Side-chain swaps in a nanobody against an ABM domain-containing protein

Target, an ABM domain-containing protein from Bacteria candidate phyla: MFFFTDLLINYFFVNYFCMVITTLESIVKEKKWKTLQGAYRNLAKTSKNRPSESFLIQSLDNPSLWRIISIWKDMETLQKVRESGKTPTGILIFREAGAEPTLTIFDVKGIL

Starting nanobody and first template, numbered sequentially along the chain: EVQLVESGGGLVQAGGSLRLSCVASGITDGFDRAAWYRQPPGNERDWVATIAGDSTYYADSVKGRFTVSRDNAKNTLYLQMNSLEPEDTATYYCWDLDRDIWGQGTLVTVSS

Structure prediction before any mutation:
């Protein structure tokens, strides 16, 4: 039954390589750094479709450069957020701090 | 098309109570995720309270004194403020998180 073999192989590859990472990135004015951090703490828990992990990070080389890194278990979970018609929480966090972030989406090609 | 209008602000003595309202026009299903923020004179905007689904969240400075609620039959978000202190003096703003829309604010002044 080659149907079961193909389905099993496709299921394995989909689950193994389904993980996606998003970055939201912006320059944030120094007077808004505390606002950004507060927004991250206060708004992250309001989302129903949450990433598996999330990080708010600040560049050591350029302290005004901030990112929210999110790890999503699969594209389907991310697409529920993107297709909801609601403003994503990460966008709201940056906008609270007066910034408009840029989104980049990454496919995960390896894990050690 | 969607507008938020806050009302219910004014002058109140310390220890008093005040109820703020935020009425949304141009929506059909009321509020889902919504928040109150405040901006004290000469200061940055601070988070006060959030309602999302069946959950409510509060800043430490207002816990036990303020209550956020909504009546979606009236497209209205409320903030009940009890035991007011001079430090609560601010312009209060409502925020529809899903639509990313802010009201124009209502001034609350708490005199000692």
């Amino acid at each position: 039954m080659f149907f079961f073999t193909d389905l099993l192989i496709n299921y394995f590859f989909v689950n193994y390589f389904c993980m996606v990472i998003t970055t939201l990135e912006s320059i944030v004015k120094e007077k808004k750094w505390k606002t950004l951090q507060g927004a991250y703490r206060n708004l992250a828990k309001t989302s129903k479709n949450r990433p598996s992990e999330s990080f708010l990070i600040q560049s050591l080389d350029n302290p005004s450069l901030w990112r929210i890194i999110s790890i999503w278990k699969d594209m389907e979970t991310l697409q529920k957020v993107r297709e909801s018609g609601k403003t994503p929480t990460g966008i709201l966090i940056f906008r609270e701090a007066g910034a408009e972030p840029t989104l980049t989406i990454f496919d995960v090609k390896g894990i050690l | 098309e969607v507008q938020l209008v806050e009302s219910g602000g004014g002058l109140v003595q310390a220890g008093g109570s005040l109820r703020l309202s935020c009425v949304a026009s141009g929506i059909t299903d009321g509020f889902d995720r919504a928040a109150w923020y405040r901006q004290p004179p000469g200061n940055e905007r601070d988070w006060v309270a959030t309602i999302a689904g069946d959950s409510t969240y509060y800043a430490d400075s207002v816990k036990g004194r303020f209550t956020v609620s909504r009546d979606n039959a009236k497209n209205t978000l409320y903030l009940q403020m009890n035991s007011l202190e001079p430090e609560d003096t601010a312009t209060y703003y409502c925020w529809d998180l899903d639509r990313d829309i802010w009201g124009q604010g209502t001034l609350v002044t708490v005199s000692s």

Every structure and outcome here comes from computer prediction rather than laboratory measurement.

1. Problem: Binder Asp98, in CDR3, rests against target Lys86 and hydrogen-bonds through its backbone to target Thr87. What does D98Y do? Solution: Predicted binding is far weaker than the template's, and the nanobody has no reliable placement. A small acid probably suits the neighboring lysine better than a bulky, neutral ring does.

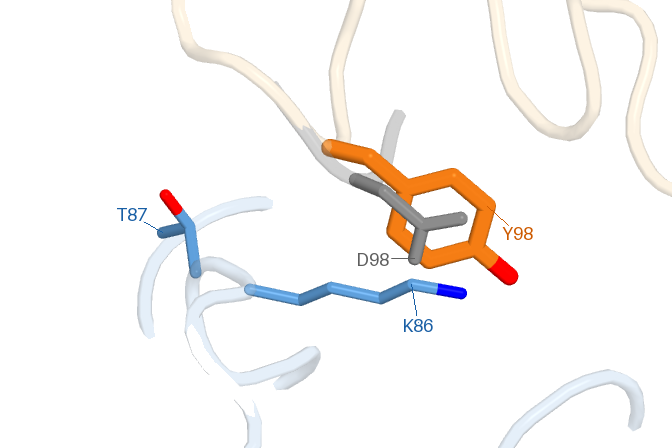
D98Y is shown beside target Lys86 and Thr87, with the old side chain gray, the new one orange and target residues blue. Here and below, any dashes link polar atoms that lie close in one sampled model; the text counts only contacts that most of the models share.

2. Problem: While binder Asp98 meets target Lys86 and Thr87, its CDR3 neighbor Asp100 touches target Thr87 and Leu92 and forms a salt bridge with target Arg95. How does D98Q/D100N fare? Solution: The design ranks far lower, with no dependable pose. Amides can still hydrogen-bond, so lost negative charge beside basic target residues is a plausible cause, though neither swap is isolated.

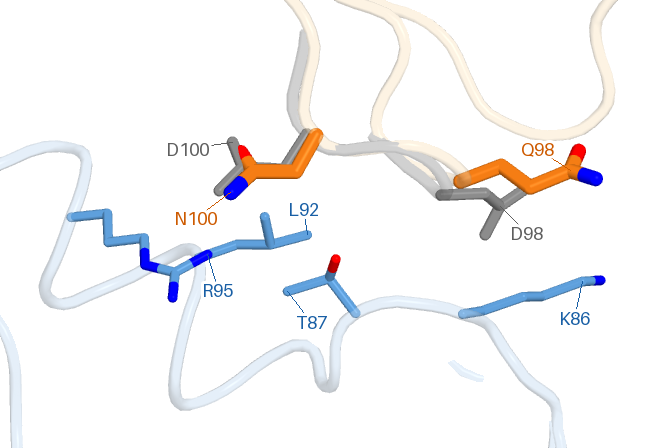
D98Q/D100N is laid onto the template's pose near target Lys86, Thr87, Leu92 and Arg95.

3. Problem: Binder Arg33, in CDR1, hydrogen-bonds to target Thr46, Thr89 and the Thr87 backbone. What follows from R33Y/D98N, which also neutralizes the acid beside target Lys86? Solution: The design ranks about level with the template, which is kept. The nanobody adopts a different pose: its Tyr33 lies against target Leu103, Thr104 and Ile105 and hydrogen-bonds to the Ile105 backbone, while its Asn98 bonds to the Leu103 backbone. The tie therefore does not show that the original site tolerates these swaps.

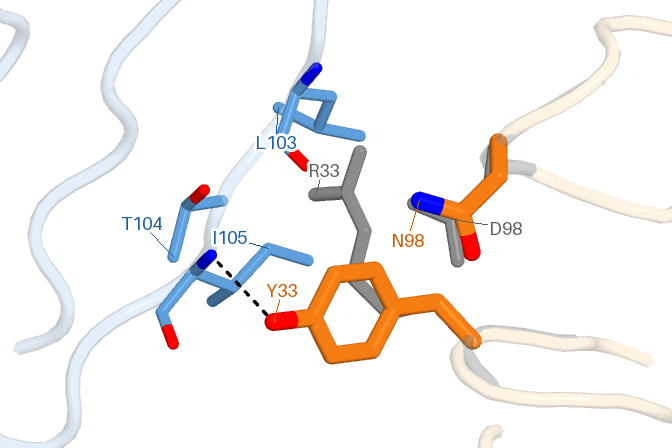
R33Y/D98N is shown near target Leu103, Thr104 and Ile105, with the old binder laid onto the new pose.

4. Problem: What if R33Y is made alone, replacing the binder arginine that bonds to target Thr46, Thr87 and Thr89? Solution: This design scores far below the template. No convincing pose emerges at either site. A rigid phenol probably cannot reproduce the spread of hydrogen bonds that arginine offers the threonines.

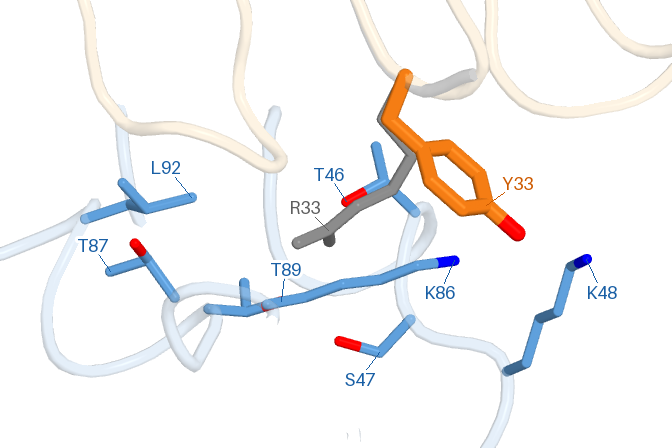
R33Y is laid onto the template's pose near target Thr46, Thr87, Thr89 and their neighbors.

5. Problem: Binder Leu97, in CDR3, nestles against target Leu43 and Leu92, and binder Asp98 meets target Lys86 and Thr87. What is the effect of L97F/D98Q? Solution: The pair is computed to be strongly unfavorable, leaving the pose uncertain. Phenylalanine may crowd the leucine patch, but losing the acid at position 98 could also explain the drop.

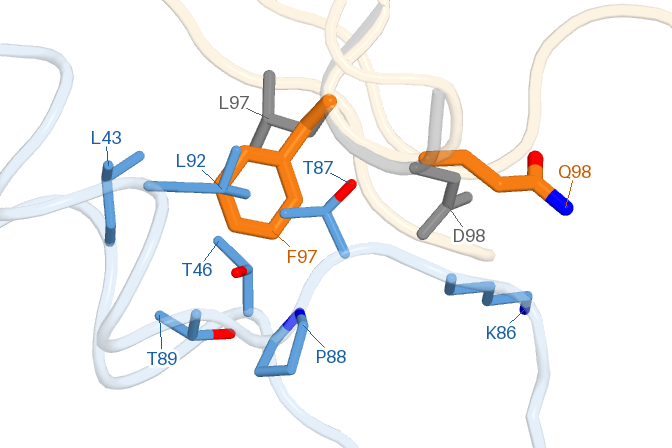
L97F/D98Q is overlaid on the template's pose near target Leu43, Lys86, Thr87 and Leu92.

6. Problem: Binder Asp100 pairs with target Arg95 and touches target Thr87 and Leu92. What happens when D100E lengthens it by one carbon? Solution: Predicted binding is much weaker, and the nanobody cannot be placed with confidence. Since the charge is unchanged, the reach and shape of aspartate seem to matter here.

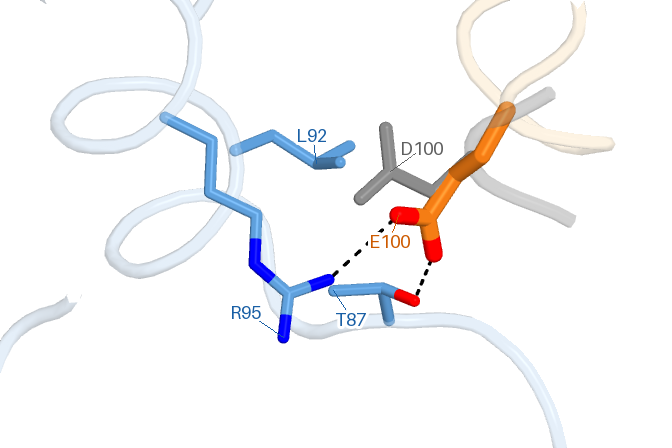
D100E appears beside target Thr87, Leu92 and Arg95.

7. Problem: Binder Arg33 leans on target Thr46 as well as hydrogen-bonding to it. How does the branched hydrocarbon of R33I compare? Solution: By the model, the design is far less likely to bind, and its placement is unresolved. Isoleucine is shorter and has no side-chain hydrogen-bond donor, which probably makes it a poor partner for the target's threonines.

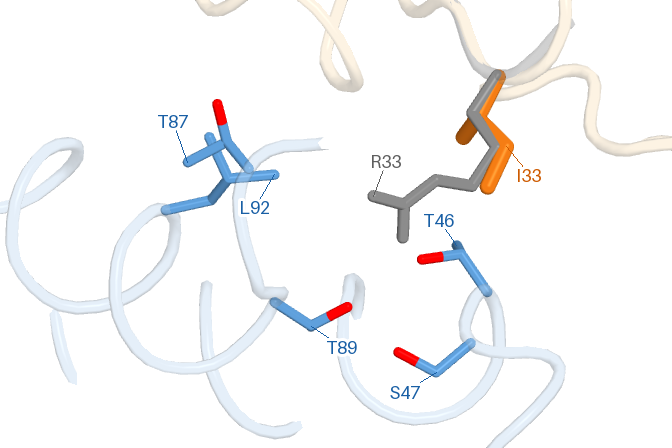
R33I is laid onto the template's pose near target Thr46, Ser47, Thr87, Thr89 and Leu92.

8. Problem: Binder Thr50, in CDR2, only grazes target Thr46, a hydrogen-bond partner of binder Arg33. What does R33L/T50D do? Solution: It ranks far below the template and yields no trustworthy pose. Losing arginine's hydrogen bonds may be enough to explain this, so the effect of the added acid remains unknown.

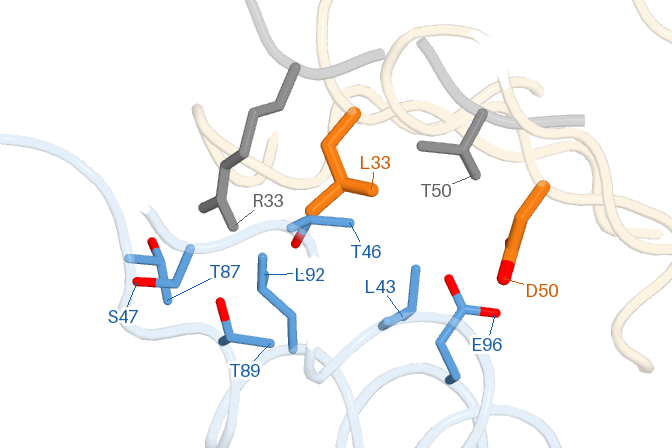
R33L/T50D is shown with target residues including Leu43, Thr46, Thr87 and Thr89.

9. Problem: In CDR3, binder Asp98 contacts target Lys86 and Thr87, while binder Arg99 merely brushes Thr87. How does D98T/R99S fare? Solution: Predicted binding falls sharply, with no clear arrangement of the complex. Removing an acid and a base together preserves net charge, which suggests that local charge placement or loop shape matters.

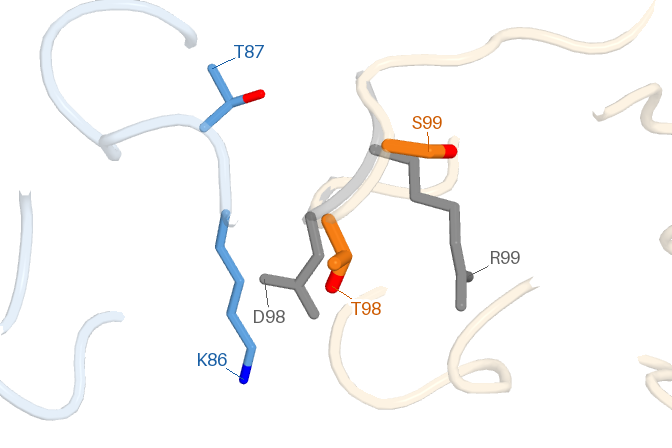
D98T/R99S is overlaid on the template's pose beside target Lys86 and Thr87.

10. Problem: Binder Arg33 faces the target's threonines, and binder Leu97 faces target Leu43 and Leu92. What comes of R33M/L97K, which moves a positive charge from one position to the other? Solution: The design scores far lower, and its contacts cannot be read reliably. Either swap could be a mismatch, since methionine lacks arginine's donors and lysine brings charge to a nonpolar patch.

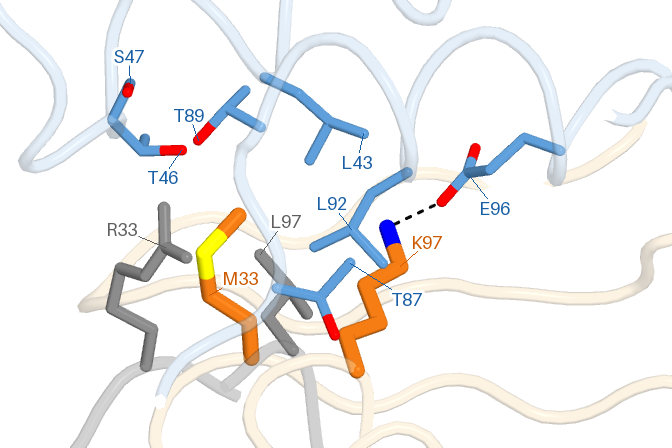
R33M/L97K is shown with target residues including Leu43, Thr46, Thr89 and Leu92.

11. Problem: Binder Trp95, in CDR3, lies against target Leu43 and Leu92, while binder Arg33 bonds to the target's threonines. What does R33K/W95Y do, keeping a base and an aromatic ring? Solution: The pair is computed to be highly unfavorable, without a settled pose. Lysine may be unable to span the same partners as arginine's broad guanidinium group, although the smaller ring could also contribute.

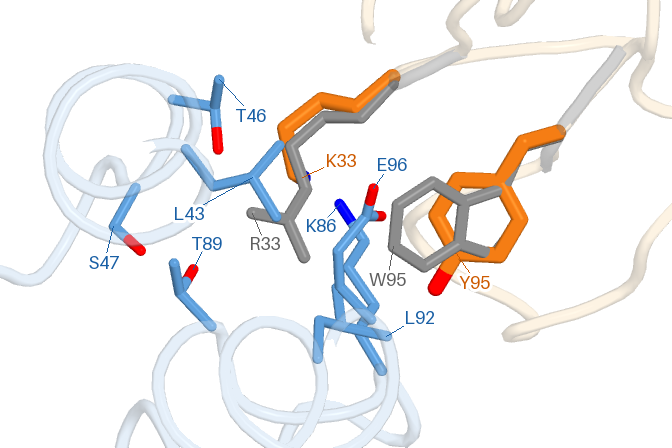
R33K/W95Y is laid onto the template's pose near target Leu43, Thr46, Thr89 and Leu92.

12. Problem: Binder Asp32, in CDR1, forms a salt bridge with target Lys86, as binder Asp100 does with target Arg95. How does D32E/D100G compare? Solution: It ranks much lower, and the binding geometry is uncertain. Glycine removes an acid and may loosen CDR3, while glutamate may misplace the other charge; their shares cannot be separated.

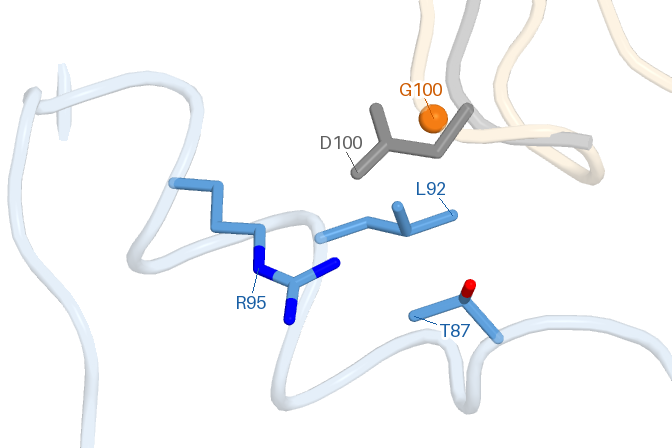
The D100G swap is shown beside target Thr87, Leu92 and Arg95.

13. Problem: What happens when D32N replaces binder Asp32, the salt-bridge partner of target Lys86, with an amide of similar size? Solution: The model makes this design far less likely to bind and offers no firm pose. With shape nearly preserved, lost attraction to the lysine is the simplest inference.

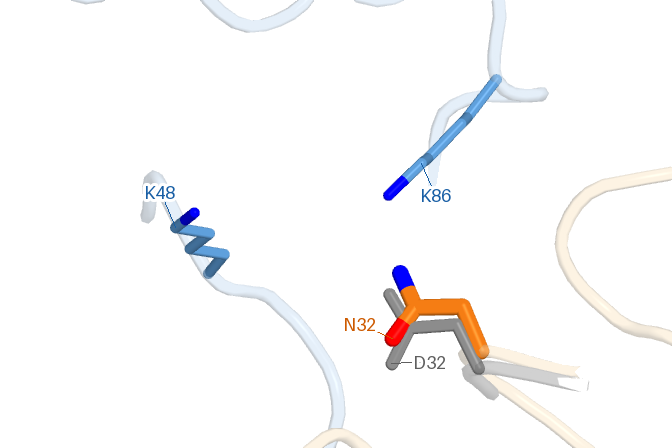
D32N appears near target Lys48 and Lys86.

14. Problem: Binder Tyr57, in CDR2, rests on target Lys45. What is the effect of Y57F, which removes only the hydroxyl? Solution: The design scores far below the template, still the starting nanobody, and lacks a credible pose. The hydroxyl may have a polar role, but the template's packing contact does not explain so large a drop.

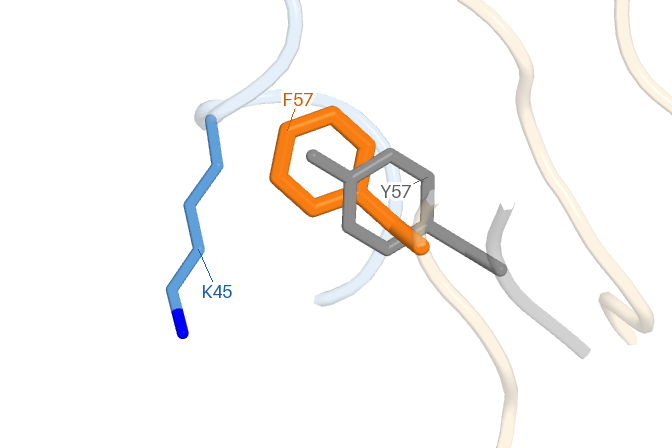
Y57F is shown next to target Lys45.

15. Problem: Neither binder Phe31, in CDR1, nor binder Gly53, in CDR2, keeps a steady contact with the target. How does F31M/G53D fare? Solution: Predicted binding is far stronger, and this design becomes the template. Binder Asp53 lies against target Lys48 and forms a salt bridge with it, while binder Met31 gains no lasting contact. The new charge pair is the likelier explanation, but neither swap is tested alone, and Met31 could act indirectly.

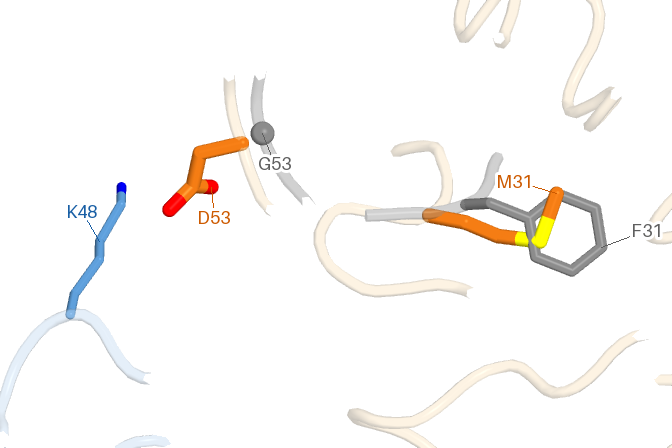
F31M/G53D is shown with target Lys48.

16. Problem: In the new template, binder Asp98 has a salt bridge to target Lys86, and binder Asp100 keeps its own to target Arg95. What does D98M/D100Y do? Solution: The design ranks far lower, with no well-defined pose. Larger, neutral side chains cannot make those salt bridges, and any extra packing apparently fails to compensate.

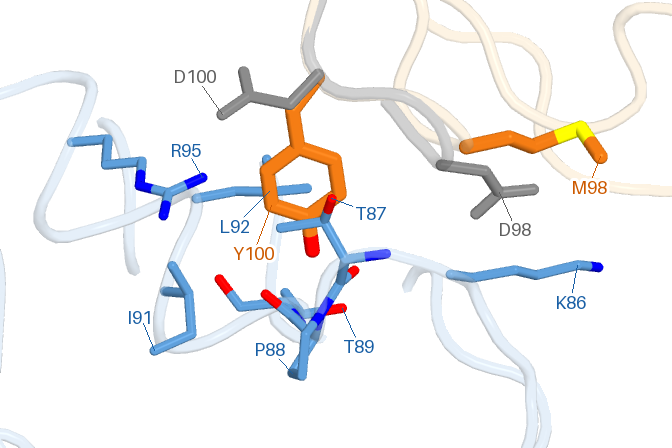
D98M/D100Y is laid onto the template's pose near target Lys86, Thr87, Leu92 and Arg95.

17. Problem: Binder Ala52, in CDR2, touches target Thr46, and binder Trp95 covers target Leu43 and Leu92. What follows from A52S/W95R? Solution: The design scores far above the template and replaces it. Binder Ser52 keeps the contact with Thr46 and adds a hydrogen bond to its backbone. Binder Arg95 trades the leucine contacts for a salt bridge with target Glu96. Both new side chains find complementary polar partners, which plausibly outweighs the lost packing, though neither can be credited alone.

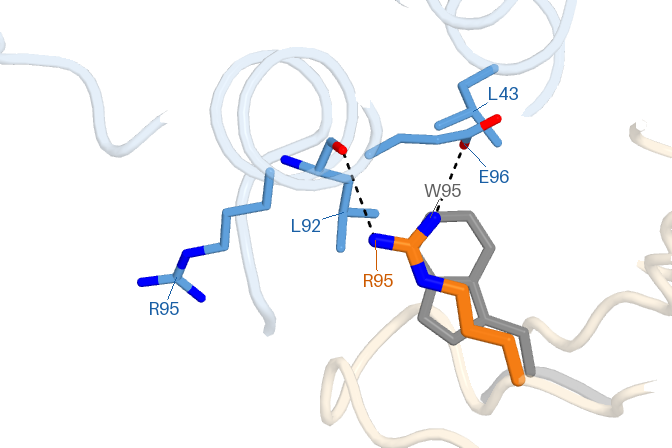
The binder's W95R swap is shown with target Leu43, Leu92, Arg95 and Glu96.

18. Problem: Binder Thr50 now sits against target Thr46. What happens when T50A trims it to a methyl group? Solution: This design ranks higher and is carried forward as the template. Binder Ala50 makes only glancing contact with Thr46. A smaller side chain may let neighboring residues settle more comfortably, but the contacts alone do not explain the gain.

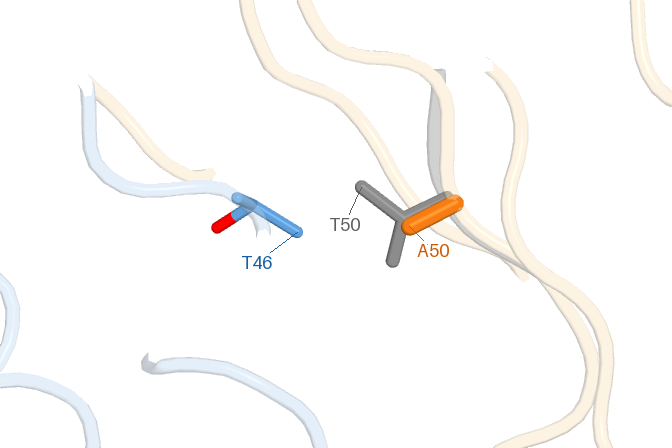
T50A appears beside target Thr46.

19. Problem: Binder Ser52 touches target Thr46 and hydrogen-bonds to its backbone. What does the extra methyl group of S52T do? Solution: Predicted binding is essentially unchanged, so the template keeps serine. Binder Thr52 retains the packing but loses the hydrogen bond, suggesting that this bond contributes little or that the methyl offsets its loss.

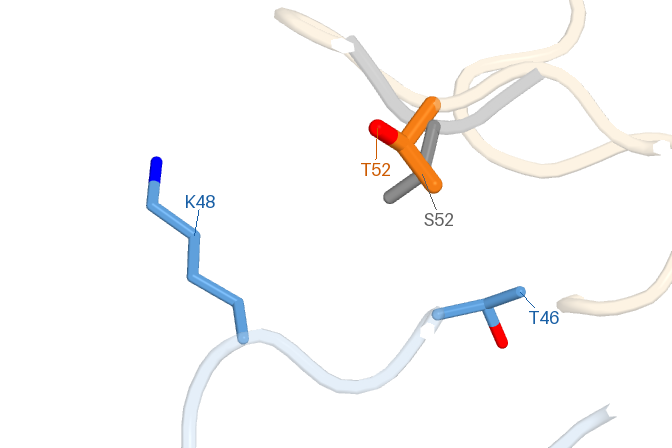
S52T is shown near target Thr46 and Lys48.

The best design carries F31M/T50A/A52S/G53D/W95R. It ranks far above the starting nanobody, and its interface is predicted with confidence.

Final nanobody: EVQLVESGGGLVQAGGSLRLSCVASGITDGMDRAAWYRQPPGNERDWVAAISDDSTYYADSVKGRFTVSRDNAKNTLYLQMNSLEPEDTATYYCRDLDRDIWGQGTLVTVSS

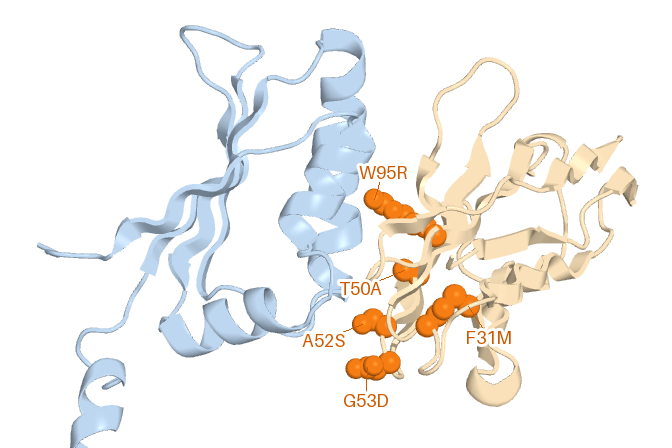
The whole final complex is shown with the target pale blue, the binder pale orange and side chains that differ from the start as orange spheres.

What does this target want from a binder? The predictions favor well-placed complementary charges around a small hydrophobic contact. Binder Asp53, Asp98 and Asp100 pair with target Lys48, Lys86 and Arg95, respectively, while binder Arg95 pairs with target Glu96. Binder Leu97 covers target Leu43 and Leu92, and binder Arg33 hydrogen-bonds to target Thr46 and Thr89.

In CDR2, they favor alanine at 50, serine or threonine at 52, and tyrosine at 57, which in the final complex hydrogen-bonds to the backbone of target Lys45. The binder's framework also takes part, though no swap tests it: Tyr37 meets target Glu96, Glu44 meets target Lys32 and Thr35, and Trp47 meets target Asn42.

At this site, the predictions argue against replacing binder Arg33, making Asp98 bulky and neutral, lengthening Asp100 or removing the Tyr57 hydroxyl. They also favor keeping binder Asp32, whose neutralization is costly in the starting design, although it is not among the final design's main contacts.